# Fitting an antibody to a Corynebacterium DUF3887 protein

The starting design is an antibody Fv set against a DUF3887 domain-containing protein from Corynebacterium. Every structure and binding outcome here is a computed estimate, and none has been measured.

Target: MTATKTTHIAELGEKFLRHIINGEEAETVSMISPKLRKALPWSTIYSVWEDVLTETGAFESFDDTQVTSLGGTRTKEPTSQKLLSKILGTSLVITTLKHEAGEWMARVAFDRHENVIGLLILPVDATEFPF

Starting design: VH: QVQLQQSGPGLVKPSGTLSLTCAVSGASSEDGAPRSWVRQSPGRGLEWIGGIIYLLGITYSPSLKSRVTMSVDQPKNQFSLHLTSVTAADTAVYYCARGEKGLDYWGQGTLVTVSS VL: DIQLTQSPSSLSVSVGDRVTITCRASQALSKNLAWYQQKPGKAPKLLLYAVDNLESGVPSRFSGSGSGTDFTLTISSLQPEDFATYYCQHGALSRFFGGGTKVEIK

Modelled complex:
């Protein structure tokens, strides 16, 4: 992956998260792979986001956005292995969401067509996650 | 119409592992709706154990996370609970449930007794 | 860590009474708040979600309101089938239940 493509994917990851942060349903859904939109519906994404805001307050900034390829992190949980094998993309964006009262790790998976095929928002100290 | 059917043993020895399975019918395993386990005992009321959101991950109750594992068998549209190192305090009715904004579908419940 | 305190813990009422149950949170909450009814020996049944939305098949005598730290469930005119325990629950990511409110015959 070239430096220009890596920068572009990182920007797409932050763009996707920014649409969620701003409550922009149509823009968020348009970035999700069409075949996965029922499995990753806006209502679920935004309910998770509302809980993030409830627990840690307003979003402030991204920190340390990184791009890796093909399941850059693996969990030991059997469920996570099965999910990862079905949603394996070519790129994974990992960033820190800094909030008023805490931080979260966000992970956004993209397929080779640059569509979102996975999203995780986890505590920064999480050690178990599917991708 | 979505239905949740629970299975698993109702008697578990102390220090053993509690294992329950929930079979989902009338909904796709990939429909995005969270799958949860909840338990209830006279002294604790309703207690959420953990949940699985397809493509969003697995979360566990902080008080139980060191002893709990959940898993999914997508071909069978089933999800399971494993709770290790059980004691009498884990005696409860265990429910599987489904839903995002609220748990709109529940299994029939399984009384699990930890014999001492 | 979010804690939900329901009040009262129990109440004795008559058919036809207006019943109000409160759920108070240790911090301000989003609108991811649900109410459940549970009868002995049965699984809980979802009544309301997102504070004030009735689940399908739930009678209109049930209503919800609130925001921030204070939420209420109201039964406008109690019916015989409404004697049950009621629970509030917050969250979609991590879920927290209130301690319950038992509504019983006076």
């Amino acid at each position: 992956m070239t430096a220009t493509k890596t920068t572009h994917i990182a920007e797409l990851g932050e763009k996707f998260l920014r649409h969620i942060i701003n409550g922009e349903e149509a823009e968020t859904v348009s970035m999700i792979s069409p075949k996965l939109r029922k499995a990753l519906p806006w209502s679920t994404i935004y309910s998770v986001w509302e809980d993030v805001l409830t627990e840690t307050g307003a979003f402030e900034s991204f920190d340390d956005t990184q791009v890796t390829s093909l399941g850059g992190t693996r969990t030991k949980e059997p469920t996570s292995q099965k999910l990862l094998s079905k949603i394996l993309g070519t790129s994974l964006v990992i960033t820190t969401l800094k909030h008023e009262a805490g931080e979260w790790m966000a992970r956004v998976a993209f397929d080779r067509h640059e569509n979102v095929i996975g999203l995780l928002i986890l505590p920064v100290d999480a050690t178990e996650f599917p991708f | 119409q979505v239905q949740l059917q629970q299975s698993g043993p109702g008697l578990v020895k102390p220090s053993g592992t509690l294992s329950l399975t929930c079979a989902v019918s009338g909904a796709s395993s990939e429909d995005g709706a969270p799958r949860s386990w909840v338990r209830q005992s006279p002294g604790r009321g309703l207690e959420w154990i953990g949940g699985i959101i397809y493509l969003l991950g697995i979360t566990y109750s902080p008080s139980l996370k060191s002893r709990v594992t959940m898993s999914v068998d997508q071909p069978k549209n089933q999800f399971s609970l494993h709770l290790t190192s059980v004691t009498a305090a884990d005696t409860a009715v265990y429910y599987c449930a489904r839903g995002e904004k609220g748990l709109d579908y529940w299994g029939q419940g399984t009384l699990v007794t930890v014999s001492s | 860590d979010i804690q939900l305190t329901q009040s009262p813990s129990s109440l004795s009422v008559s058919v036809g009474d207006r019943v109000t149950i409160t759920c108070r949170a240790s911090q301000a909450l989003s609108k991811n708040l649900a109410w459940y009814q549970q009868k002995p020996g049965k699984a809980p049944k979802l009544l309301l979600y997102a504070v004030d939305n009735l689940e399908s098949g739930v009678p209109s005598r049930f209503s919800g309101s609130g925001s921030g730290t204070d939420f209420t469930l109201t039964i406008s005119s109690l019916q015989p089938e409404d004697f049950a325990t009621y629970y509030c629950q917050h969250g979609a990511l991590s879920r927290f239940f209130g301690g319950g409110t038992k509504v019983e015959i006076k």

Numbering runs sequentially along each chain, not by an antibody convention.

In heavy-chain CDR-H2, Tyr54 rests on target Ala39 and Leu83, and Leu56 on target Leu40, Thr44 and Leu119. Heavy-chain Glu100 hydrogen-bonds to target Ser43 and Ser47. The light chain follows a helical stretch of the target: Gln27, Ser30, Asn32, Ala92 and Leu93 bond with the span from target Ser47 to Thr54, and Leu93 also meets target Trp104.

## 1. Heavy-chain G57A + light-chain S94R

Problem: Heavy-chain Gly57 grazes target Leu120 and Pro130, while light-chain Ser94 has no lasting contact. What do larger side chains do here?

Solution: The pair is predicted to strengthen binding and becomes the working design. Arg94 forms a salt bridge with target Glu55, Ala57 grazes target Leu120, and heavy-chain Ile58 now packs against target Pro130. The charge pairing plausibly helps, but the two mutations share the credit.

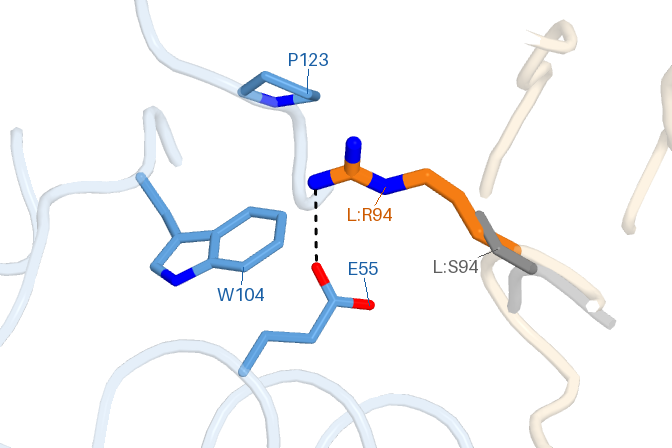
Light-chain S94R with target Glu55, Trp104 and Pro123; the old side chain is gray, the new one orange and the target residues blue. Throughout, dashed lines are the polar contacts of just the one model drawn; only those that persist from model to model count as bonds in the text.

## 2. Light-chain G91E

Problem: Gly91, in CDR-L3, only brushes target Asp51. How does glutamate fare there?

Solution: It is predicted to be severely damaging, and the working design stands. No reliable pose emerges, so we can only infer crowding, perhaps with repulsion from Asp51.

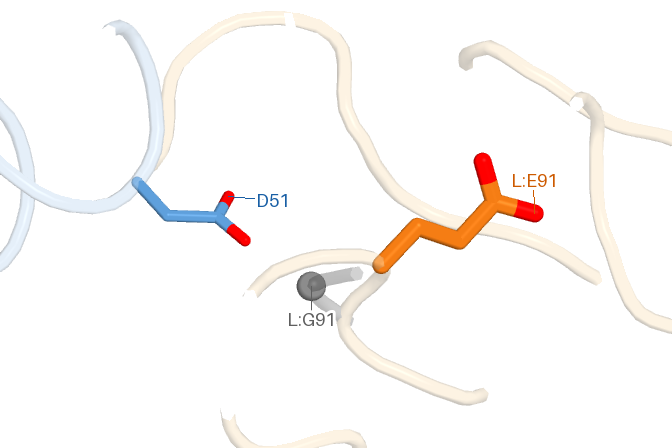
Light-chain G91E overlaid on the earlier design's pose, beside target Asp51.

## 3. Light-chain G91P

Problem: What if the same glycine, at the edge of target Asp51, becomes proline?

Solution: This mutant is far less likely to bind, by the model, and is dropped. Its placement is uncertain too. Proline is uncharged, so repulsion cannot explain both results; the loop may need glycine's small size or backbone freedom.

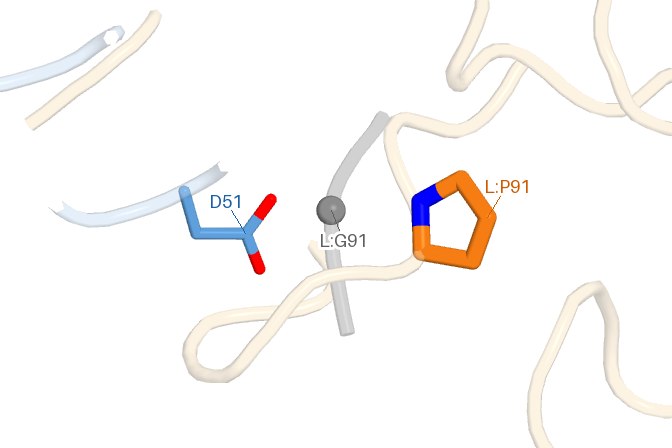
Light-chain G91P superimposed on the earlier design's pose, with target Asp51.

## 4. Light-chain Q27S

Problem: Gln27 hydrogen-bonds to the backbone of target Thr54. What happens with the shorter serine?

Solution: The mutation is predicted to be tolerated, without gain, so Gln27 stays. Ser27 makes no steady contact, suggesting that the original bond contributes little.

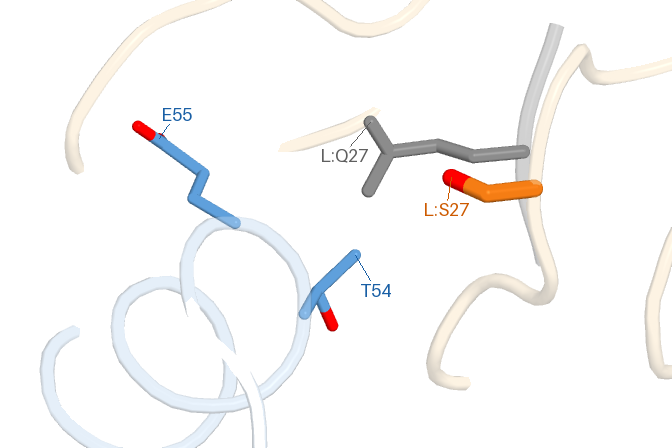
Light-chain Q27S near target Thr54 and Glu55.

## 5. Heavy-chain L55N + E100R

Problem: Leu55 packs against target Leu36 and pairs its backbone with target Leu119. Glu100 bonds to target Ser43 and Thr44. How do an amide and a reversed charge fit?

Solution: Together they are expected to reduce affinity, and neither is kept. Asn55 merely skims target Leu40 and Leu119, while Arg100 shifts to target Ser47, bonding to its backbone. A polar residue probably suits this leucine-rich patch poorly, though either mutation could be responsible.

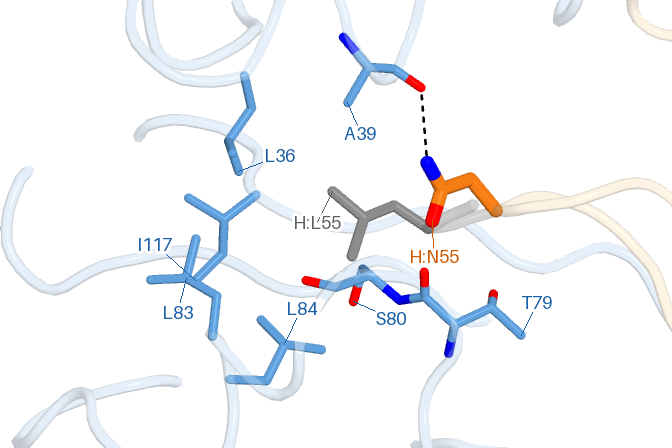
Heavy-chain L55N with target residues including Leu36, Ala39, Leu83 and Ile117.

## 6. Light-chain G91K

Problem: Gly91 lies just within reach of the acidic target Asp51. What does a positive lysine do?

Solution: Lysine is predicted to weaken binding sharply and is discarded. Again the model finds no dependable pose. With acid, base and proline all faring badly, space or loop shape seems to matter more than charge.

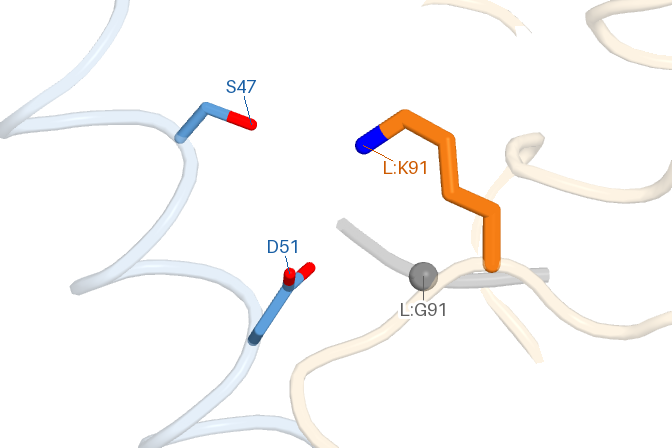
Light-chain G91K with target Ser47 and Asp51.

## 7. Heavy-chain I53G + light-chain F96L

Problem: Heavy-chain Ile53 lightly touches target Thr44 and Val48, and light-chain Phe96 grazes target Glu55. What follows when both shrink?

Solution: The model makes this mutant much less likely to bind, so the working design is unchanged. It has no trustworthy pose, and such faint contacts hardly explain the loss. Either residue may support the antibody's own loops.

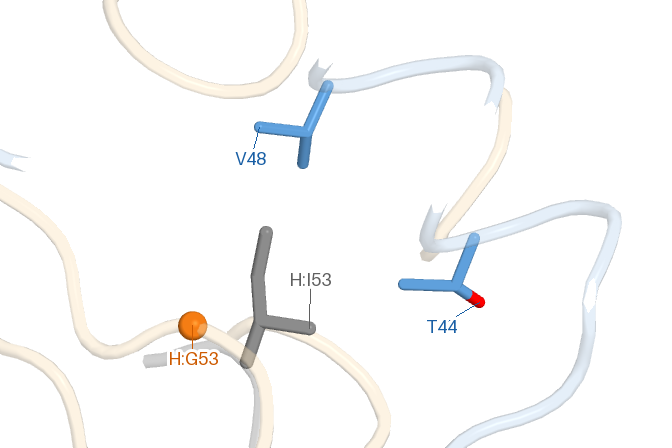
Heavy-chain I53G beside target Thr44 and Val48.

## 8. Heavy-chain Y60E

Problem: Tyr60 has only a glancing contact with target Glu128. Does an acid here change anything?

Solution: Predicted binding is about the same, and Tyr60 is retained. Glu60 has no persistent partner on the target, so the position appears peripheral.

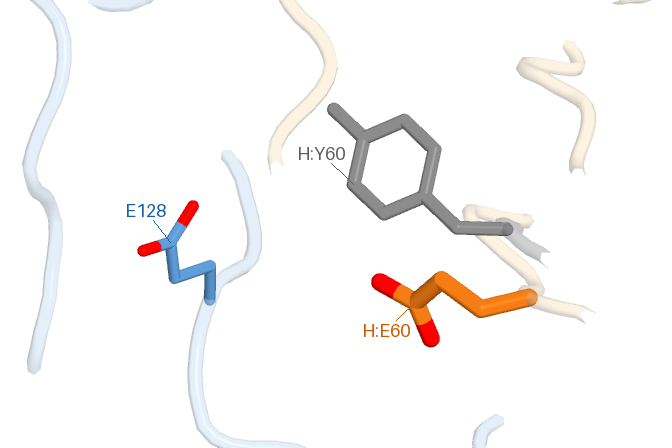
Heavy-chain Y60E near target Glu128.

## 9. Heavy-chain L56F + Y60R

Problem: Leu56 sits against target Thr44, Val48 and Leu119, sharing a backbone hydrogen bond with the last. Tyr60 skirts target Glu128. How do phenylalanine and arginine compare?

Solution: The combination is predicted to be damaging and is set aside. The model cannot place it with confidence. Since position 60 accepts glutamate, suspicion falls on the bulky Phe56, but Arg60 is not cleared.

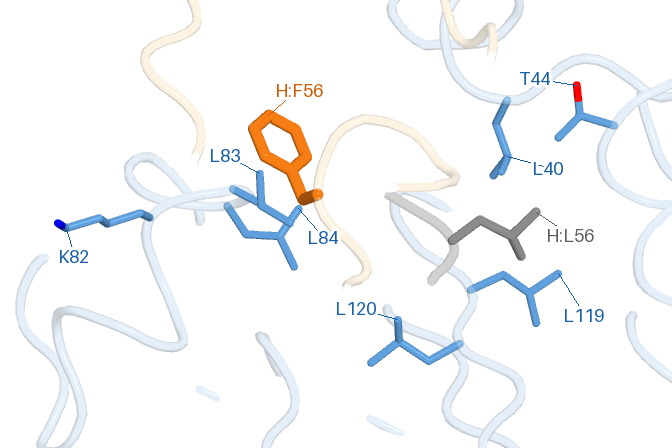
Heavy-chain L56F laid onto the earlier design's pose, with target residues including Leu40, Thr44, Leu119 and Leu120.

## 10. Heavy-chain Y54P

Problem: Tyr54 packs against target Ala39. What comes of trading its aromatic ring for proline?

Solution: Proline is expected to enhance affinity and enters the working design. Pro54 only brushes target Ala39 and Leu40, and heavy-chain Glu100 loses its bond to target Ser43. However, heavy-chain Leu56 now reaches target Ile45, so proline may shape the loop to seat that leucine better.

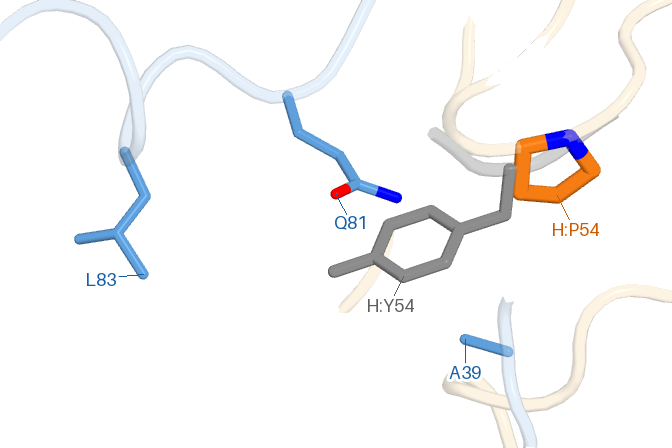
Heavy-chain Y54P with target Ala39, Gln81 and Leu83.

## 11. Light-chain S30N

Problem: In the working design, Ser30 makes only slight contact with target Asp51 and Thr54. What does asparagine change?

Solution: The mutation is predicted to be advantageous and is carried forward. Asn30 hydrogen-bonds to target Asp51, Thr54 and the backbone of Glu50, against which it also packs. Heavy-chain Glu100 regains target Ser43, while light-chain Asn32 loses a bond to target Ser47 and light-chain His90 leaves target Thr54. The longer amide, both donor and acceptor, probably matches this polar helix better.

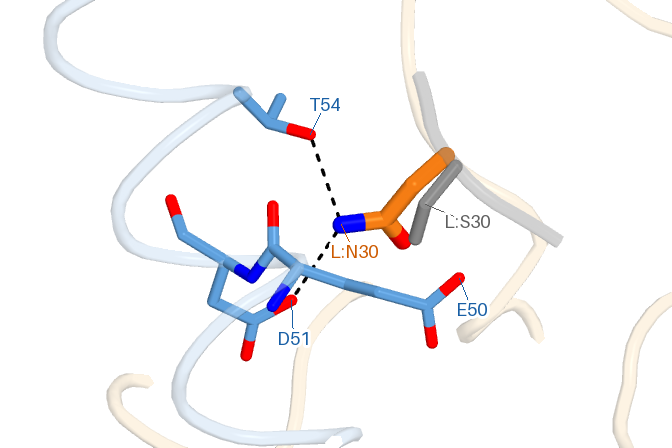
Light-chain S30N with target Glu50, Asp51 and Thr54.

## 12. Heavy-chain L56H + E100D

Problem: Leu56 now packs among target Thr44, Ile45, Val48 and Leu119, with backbone bonds to target Leu119 and Ile121. Glu100 engages target Ser43 and Thr44. What do histidine and a shorter acid do?

Solution: This mutant is predicted to weaken binding and is not adopted. His56 rests on target Leu40 and Ile45 without the backbone pairing, Asp100 holds only target Thr44, and light-chain Leu93 loses target Val48. Like phenylalanine, histidine may be the wrong shape for leucine's niche, although neither is tested alone.

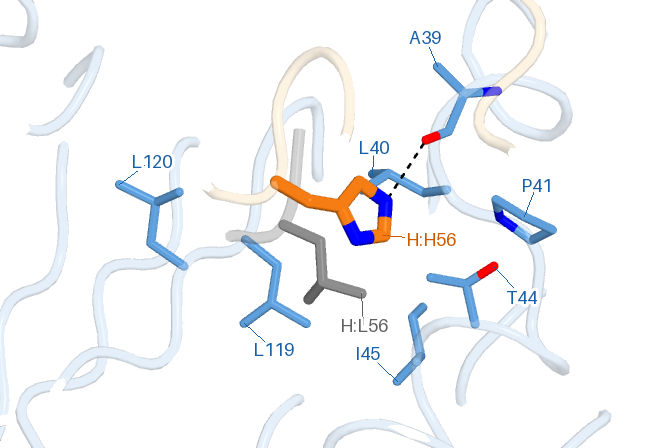
Heavy-chain L56H among target residues including Leu40, Thr44, Ile45 and Leu119.

## 13. Light-chain A92S + F96L

Problem: Ala92 bonds through its backbone to target Asp51, and Phe96 grazes target Glu55. How do serine and leucine fare?

Solution: The pair is predicted to be neutral, leaving the working design as it is. Ser92 keeps the backbone bond, and both it and light-chain Asn32 gain bonds to target Ser47, which may simply replace bonds to water. Leu96 makes no regular contact. Its acceptance here suggests, without proving, that heavy-chain I53G drives the loss in mutant 7.

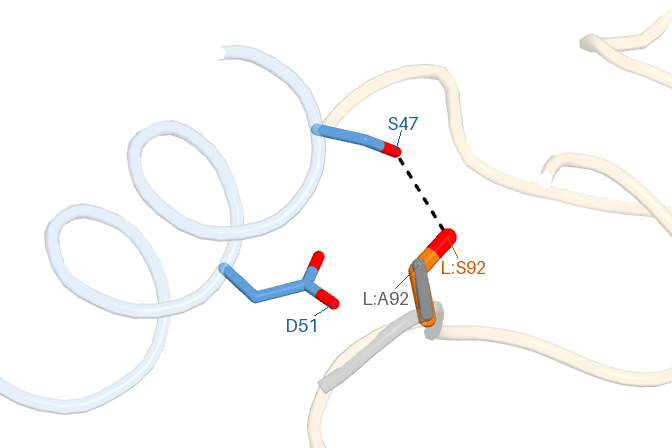
Light-chain A92S beside target Ser47 and Asp51.

## 14. Heavy-chain P34Q + light-chain A92P

Problem: Heavy-chain Pro34 has no stable target contact, while light-chain Ala92 offers its backbone to target Asp51. What happens when one loop loses a proline and another gains one?

Solution: By the model, the mutant is more likely to bind, and both mutations are kept. Gln34 remains clear of the target. Pro92 gives up the backbone bond and packs against target Ser47. Light-chain Asn32 gains a bond to target Glu50 and light-chain Leu93 reaches target Val52, while heavy-chain Glu100 loses its bonds to target Ser43 and Thr44. Proline may settle CDR-L3 against the helix, but an indirect effect of Gln34 is also possible.

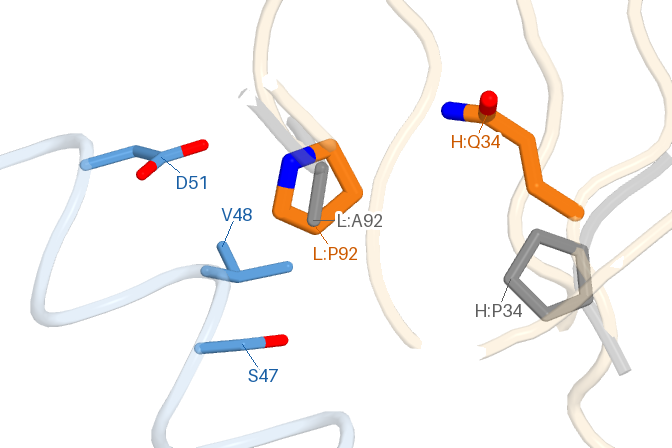
Light-chain A92P and heavy-chain P34Q, with target Ser47, Val48 and Asp51.

## What this target wants

The best design carries heavy-chain P34Q + Y54P + G57A and light-chain S30N + A92P + S94R. Its modelled interface is confident, and it is predicted to bind far better than the start.

Final design: VH: QVQLQQSGPGLVKPSGTLSLTCAVSGASSEDGAQRSWVRQSPGRGLEWIGGIIPLLAITYSPSLKSRVTMSVDQPKNQFSLHLTSVTAADTAVYYCARGEKGLDYWGQGTLVTVSS VL: DIQLTQSPSSLSVSVGDRVTITCRASQALNKNLAWYQQKPGKAPKLLLYAVDNLESGVPSRFSGSGSGTDFTLTISSLQPEDFATYYCQHGPLRRFFGGGTKVEIK

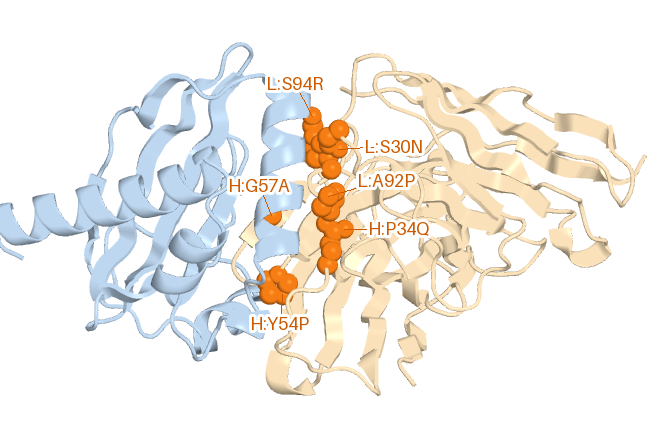
The final complex, with the target pale blue, the binder pale orange and the side chains that differ from the start as orange spheres.

On the heavy chain, the predictions favor an aliphatic CDR-H2. Leu55 and Leu56 cover the target's Leu36, Leu40, Ile45 and Val48 and pair their backbones with its strand at Leu119 and Ile121. Ile53 and Ile58 flank them, and proline is preferred to tyrosine at 54. Framework Lys65 and Asp73 form salt bridges with target Asp125 and Lys82, though their value is untested.

On the light chain, the predictions favor amides at 30 and 32 facing target Glu50 and Asp51, and a positive charge at 94 opposite target Glu55. Compact Pro92 sits on target Ser47, and hydrophobic Leu93 on target Val52 and Trp104.

The model argues most clearly against replacing light-chain Gly91. Paired mutants also counsel against glycine at heavy-chain 53, a polar residue at 55 or an aromatic ring at 56. Light-chain 27 and heavy-chain 60 appear more forgiving, and an extra hydrogen bond does not always improve predicted binding.